Fitting a minibinder to a bacterial DUF3806 protein

How does a small helical protein grip a surface where acidic loops, aromatic rings and positive charges lie side by side? That was the problem posed by this site on a bacterial DUF3806 domain-containing protein, since covering nonpolar groups can also cut their polar neighbours off from water. All structures and binding effects here were model predictions, and experiments might show something different.

The target sequence: MSYTQENFQEWIFYIGDKMDSFTEDFAHENNLILDYSIQSLDDIEKWIIKKYKDEDELIEDHKILDLLTIYIGETLRKHIGGKWAMDTENEDNAFYMMPVLTSPDFKGVKYKSPMTYATASIDRQQGNYISTILKNNMNDMSIPIKES

The starting binder, 82 residues long: MSEDVELTPEEERYVERILDYVRRNPESVYNMEGVRAVAEEAISDGLSLEKILKIAKRVARHLREEEAIAVHNFLVRYAARR

At the start, binder residues V29, Y30 and M32, running from a loop into helix 2, made backbone hydrogen bonds to the target loop spanning N90 to A94. Binder helix 4 stretched from the target's K112, R124 and Y129, past F95, to that same loop. Each step applied binder substitutions to the best design so far, the incumbent.

Step 1 tried M32N+R36H+R77W, and the predicted effect was strongly negative. In helix 2, M32 had rested against the target's A94 and R36 had paired with its D92, while R77 in helix 4 had hydrogen-bonded to the target loop's backbone. The variant could not be placed reliably, perhaps because so much of that grip was altered at once.

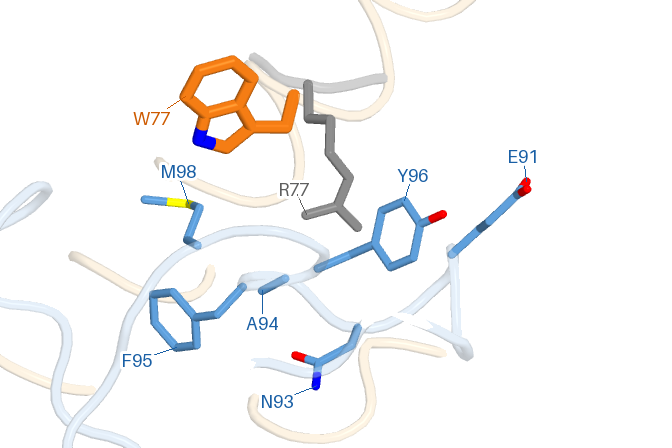
R77W near target residues E91, N93, A94 and Y96, with the old side chain gray, the new one orange and the target blue. Only one of the repeated predictions is pictured each time, with dashes for its possible hydrogen bonds; some don't hold up in repeat predictions, and the text doesn't count them.

With M1F+R61D+H62F in step 2, the modelled interface improved, and this design became the incumbent. Neither the N-terminal residue nor the two helix 3 positions touched the target consistently, before or after, so the contacts did not explain the gain.

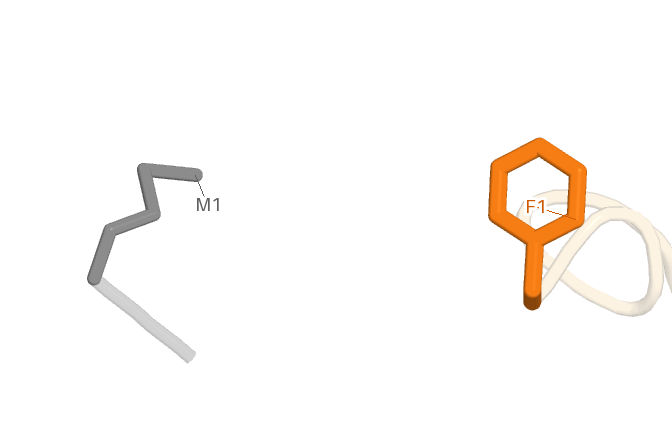
M1F, with the old binder laid onto the new pose and no target residue close enough to draw.

Step 3, Y30E+R64K, had a strongly positive predicted effect and was carried forward. Loop residue E30 kept the backbone hydrogen bond to the target's N90 and the packing against Y111, but gave up tyrosine's contacts with K110. K64 lost a glancing contact with target D140. Elsewhere, binder V29 reached Y111 and binder E65 regained its salt bridge to R124. Glutamate may have suited this lysine-rich stretch of the target, though neither substitution was tested alone.

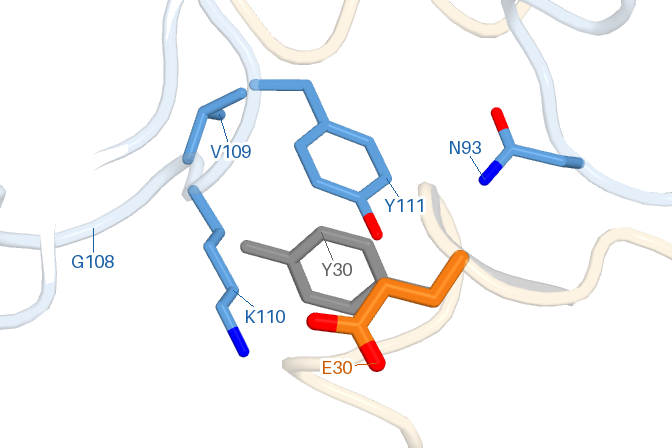
Y30E beside target residues V109, K110 and Y111.

The modelled interface deteriorated sharply with K57Y+F74H in step 4, leaving no trustworthy pose. K57 in helix 3 had only grazed the target's D123, whereas F74 in helix 4 had lain against D92 and A94. The smaller, more polar histidine was therefore the likelier cause.

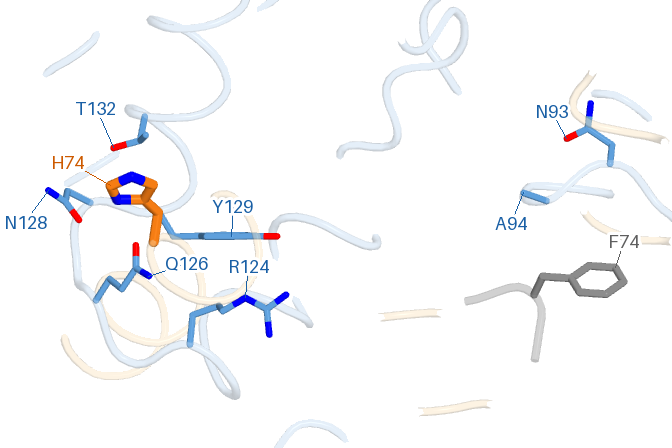
F74H, with the variant laid onto the earlier pose and target residues including N93, A94, R124 and Y129.

Step 5 introduced V29L+E65M, with a large negative predicted effect. L29 kept its backbone bond to the target's A94 and its contact with V109, but lost F95 and Y111. M65 spread over the target's Y129, T132 and I133 at the cost of the R124 salt bridge. The added nonpolar contact apparently could not repay those losses.

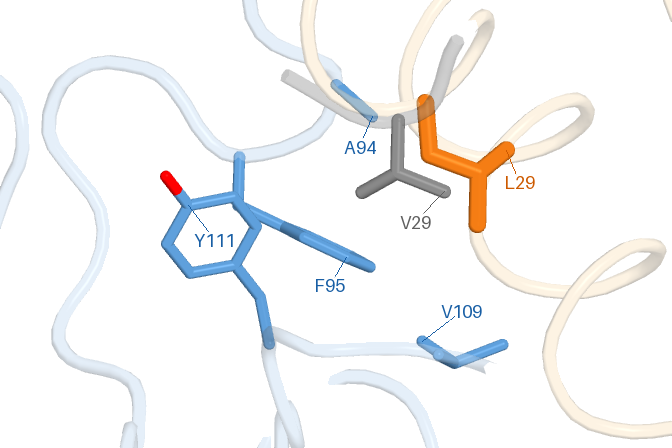
V29L among target residues A94, F95, V109 and Y111.

After A68K+I69M in step 6, the modelled interface deteriorated badly. On helix 4, K68 brought a positive charge close to the target's R124, a plausible source of repulsion. M69 touched more of the target than isoleucine had, adding T116 and I133, but binder N73 and F74 lost their contacts with target A94, even as R77 gained one.

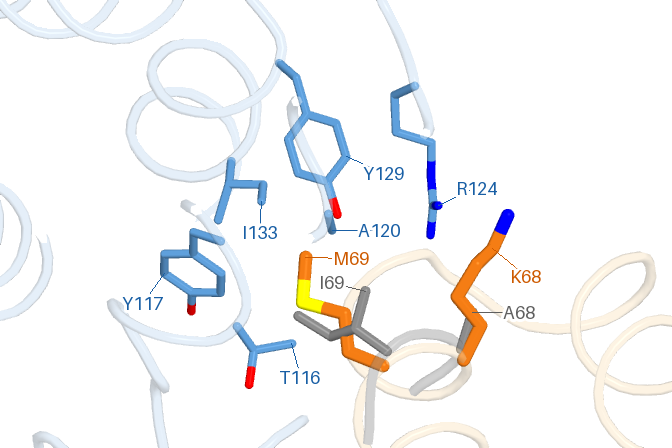
A68K+I69M near target residues T116, Y117, R124, Y129 and I133.

For E30Y+N31D in step 7, the predicted effect was negative. The restored tyrosine again leaned on the target's K110, while its loop neighbour D31 put a carboxylate near the target's acidic D92. Either that repulsion or the loss of E30 could have been responsible.

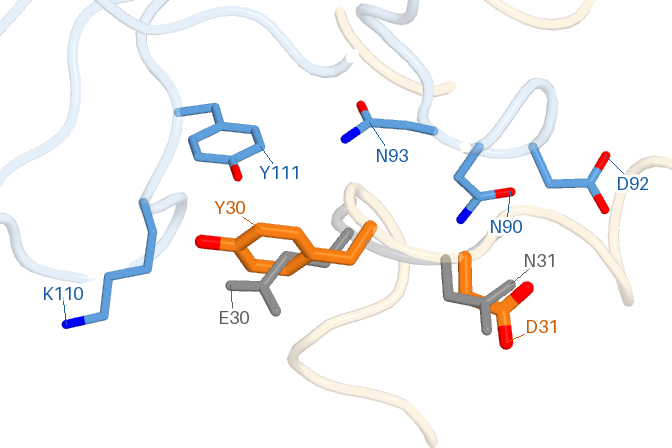
E30Y+N31D with target residues N90, D92, K110 and Y111.

Step 8 combined R36T+E66P+F74W, and the modelled interface deteriorated severely, with no dependable placement. Binder E66 had formed a salt bridge to the target's K112 and hydrogen bonds to Y117 and N137, none of which proline's side chain can supply. Threonine also removed the charge facing target D92, and tryptophan added bulk where F74 had met the target loop, so the blame could not be assigned.

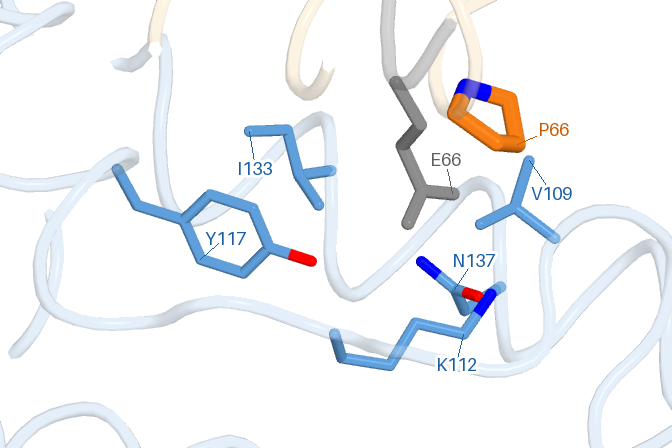
E66P with target residues V109, K112, Y117, I133 and N137.

E30L+A70V+R77F followed in step 9, and its predicted effect was strongly negative. The binder shifted. F77, unable to make arginine's hydrogen bonds to the target backbone at E91 and N93, settled against I59, M98, M115 and T119. V70 still touched target F95, but L30 took over the backbone bond to A94 from binder V29. The new hydrophobic contacts seemed a poor exchange for the original alignment.

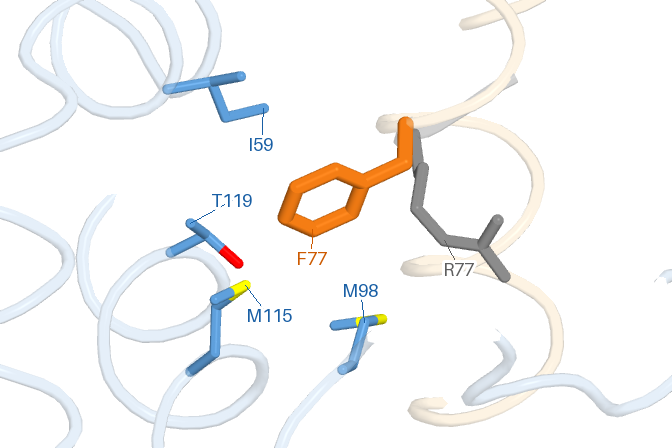
R77F near target residues I59, M98, M115 and T119, with the old binder laid onto the new pose.

In step 10, E66P+R77N made the modelled interface deteriorate greatly. P66 retained only the contact with the target's V109, and the short N77 merely brushed M98 instead of bonding to the loop backbone. Helix 4 had lost polar attachments near both ends, which probably explained the result.

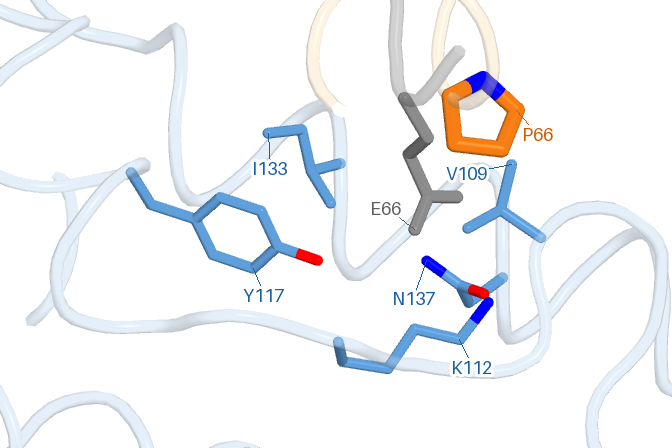
E66P beside target residues V109, K112, Y117 and N137.

Step 11 tested E30T+E65F, and the predicted effect was negative. T30 preserved the contacts of E30, although binder V29 slipped away from target Y111. F65 covered the target's Y129, T132 and I133 but could not pair with R124, the same trade methionine had made.

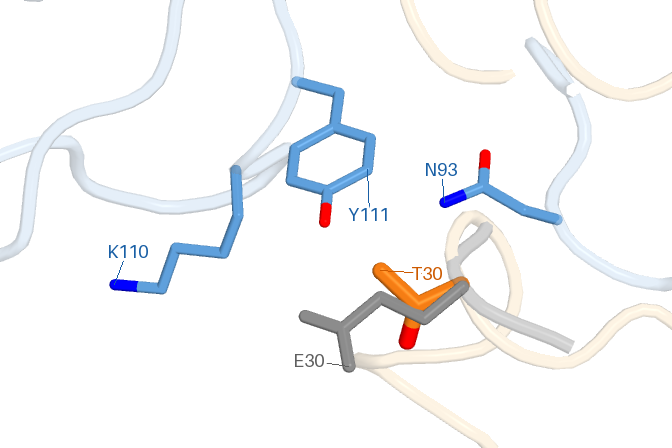
E30T near target residues N93, K110 and Y111.

With R23K+H72R in step 12, the modelled interface improved, giving a new incumbent. Position 23 in helix 1 made no lasting target contact in either form. H72 in helix 4 had made none either, but the longer, positively charged arginine formed a salt bridge with the target's E55. That was the likeliest source of the gain, although the substitutions were not separated. Binder R77 also recovered a hydrogen bond to target A94, while V29 lost touch with Y111.

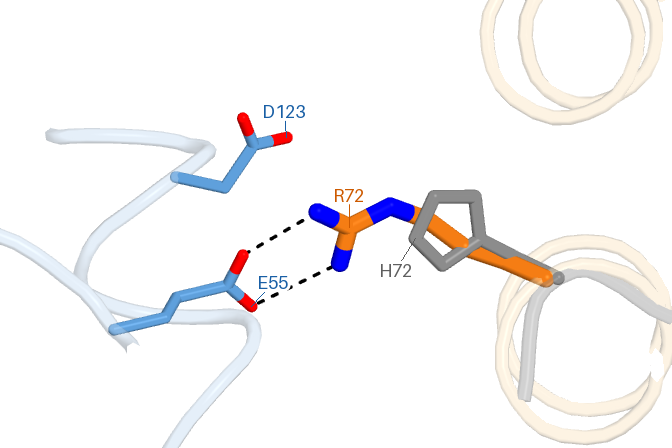
H72R with target residues E55 and D123.

Step 13, V29W+E67G+A70V, had a strongly negative predicted effect and yielded no reliable pose. Binder V29 and A70 had both sat against the target's F95, so enlarging them may have crowded that ring. E67 had only skimmed target V109, but glycine could have loosened helix 4.

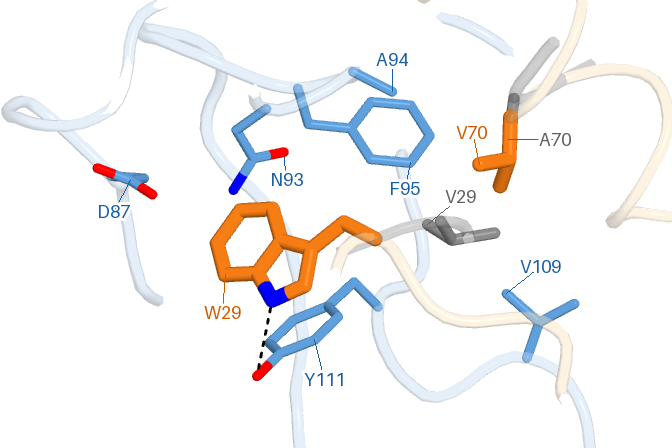
V29W+A70V around target residues A94, F95, V109 and Y111.

Under E66I+R81H in step 14, the modelled interface deteriorated steeply, and the binder's position became uncertain. R81, near the C-terminus, had by then been making little contact with the target's E91. Suspicion fell mainly on isoleucine, which could not reproduce the polar bonds from E66 to the target's K112, Y117 and N137.

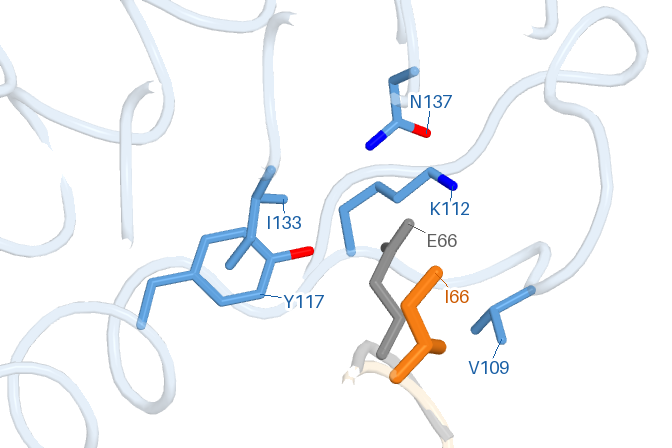
E66I among target residues V109, K112, Y117, I133 and N137.

Step 15 brought E33K+E65D, for a negative predicted effect. K33 in helix 2 removed a like-charge pairing with the target's D92 but formed no salt bridge in its place. The shorter D65 lost the bridge to target R124 and the hydrogen bond to Y129. A new bridge from binder R72 to target D123 apparently did not compensate.

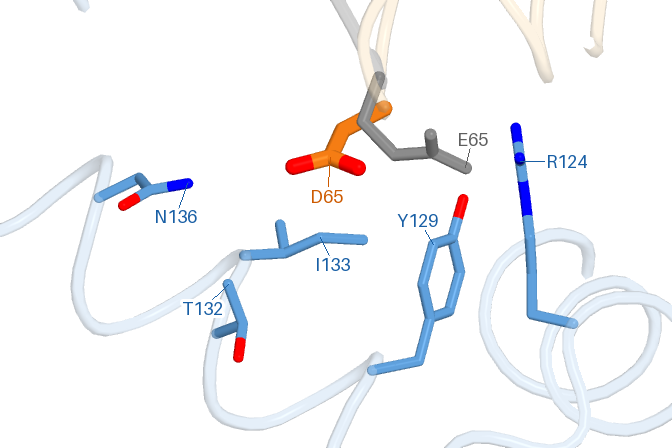
E65D near target residues R124, Y129 and I133.

With N31D+E67I in step 16, the modelled interface deteriorated. Both positions stayed at the fringe, lightly touching the target's D92 and V109 respectively. Binder R77 lost its bond to target A94, while E27 and V29 gained packing, so the contacts offered no clear explanation.

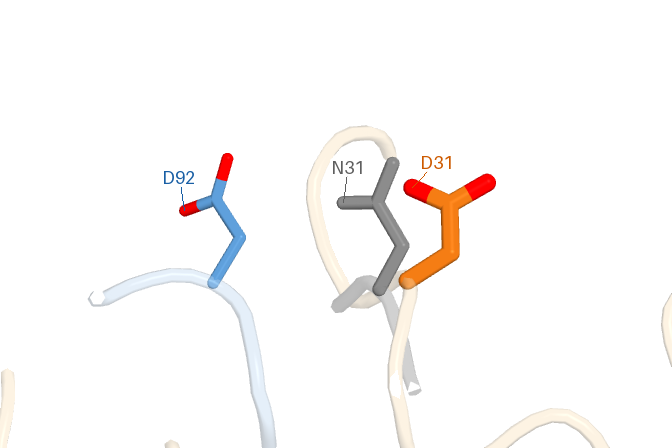
N31D beside target residue D92.

Step 17 paired M32K+I69M, and the predicted effect was heavily negative. M32 had lain against the target's A94, and I69 against T116 and Y117. With no credible pose to inspect, a charge at a packing position and the loss of isoleucine's branched shape both remained possible causes.

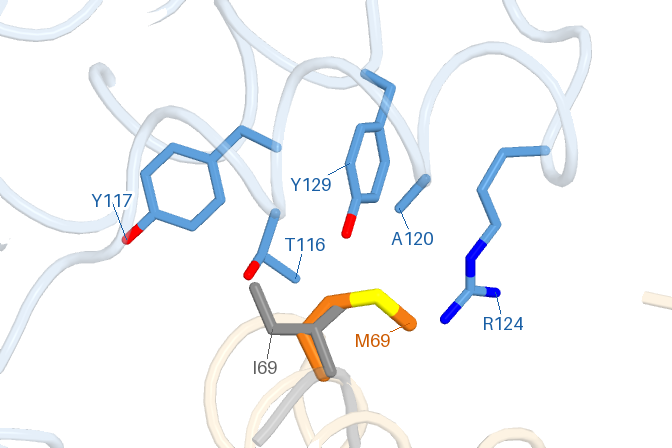
I69M with target residues T116, Y117, A120, R124 and Y129.

In step 18, E27D+K57R+E65D left the modelled interface essentially unchanged, and the incumbent stayed. Loop residue D27 made no steady contact, while R57 formed a salt bridge with the target's D123. This time D65 kept the bridge to target R124, suggesting that aspartate could serve when that pairing survived, although R57 may have offset a cost.

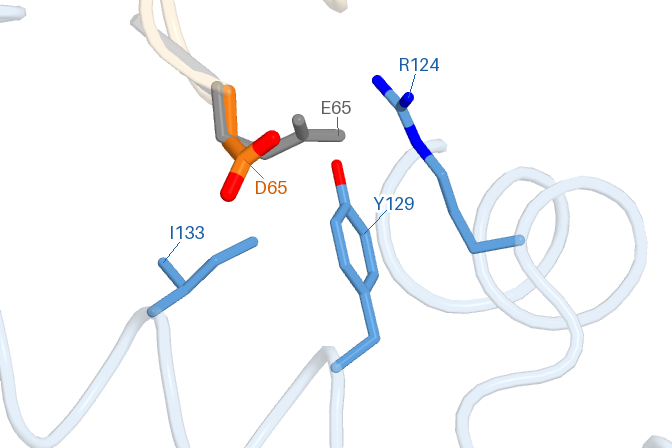
E65D alongside target residues R124, Y129 and I133.

The best design overall came from step 12 and carried M1F+R23K+Y30E+R61D+H62F+R64K+H72R. Its modelled interface was greatly improved over the start and was predicted with confidence.

Its sequence: FSEDVELTPEEERYVERILDYVKRNPESVENMEGVRAVAEEAISDGLSLEKILKIAKRVADFLKEEEAIAVRNFLVRYAARR

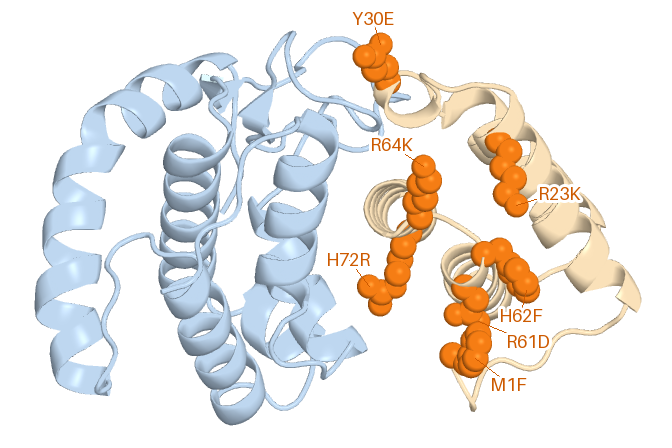
The final complex, with the target pale blue, the binder pale orange and side chains that differ from the start as orange spheres.

Since substitutions always came in groups, the lessons for single positions are inferences. The predictions favored a binder that held the target's N90 to A94 loop through backbone bonds from positions 29, 30 and 32, supported by R36 facing target D92 and by N73 and R77 bonding to the loop backbone. They favored compact nonpolar V29 and A70 against target F95, branched I69 against Y117, and M32 and F74 against A94. On helix 4, they preferred glutamate at 66 for the target's K112, Y117 and N137, an acid at 65 that reached R124, and arginine at 72 for E55. Glutamate at binder position 30 accompanied the largest gain.

The predictions disfavored designs that enlarged the side chains around target F95, placed aspartate at 31 near D92, or put lysine at 68 near R124. Above all, they disfavored designs that gave up the charged side chains at binder positions 65, 66 or 77, even when new hydrophobic contacts took their place.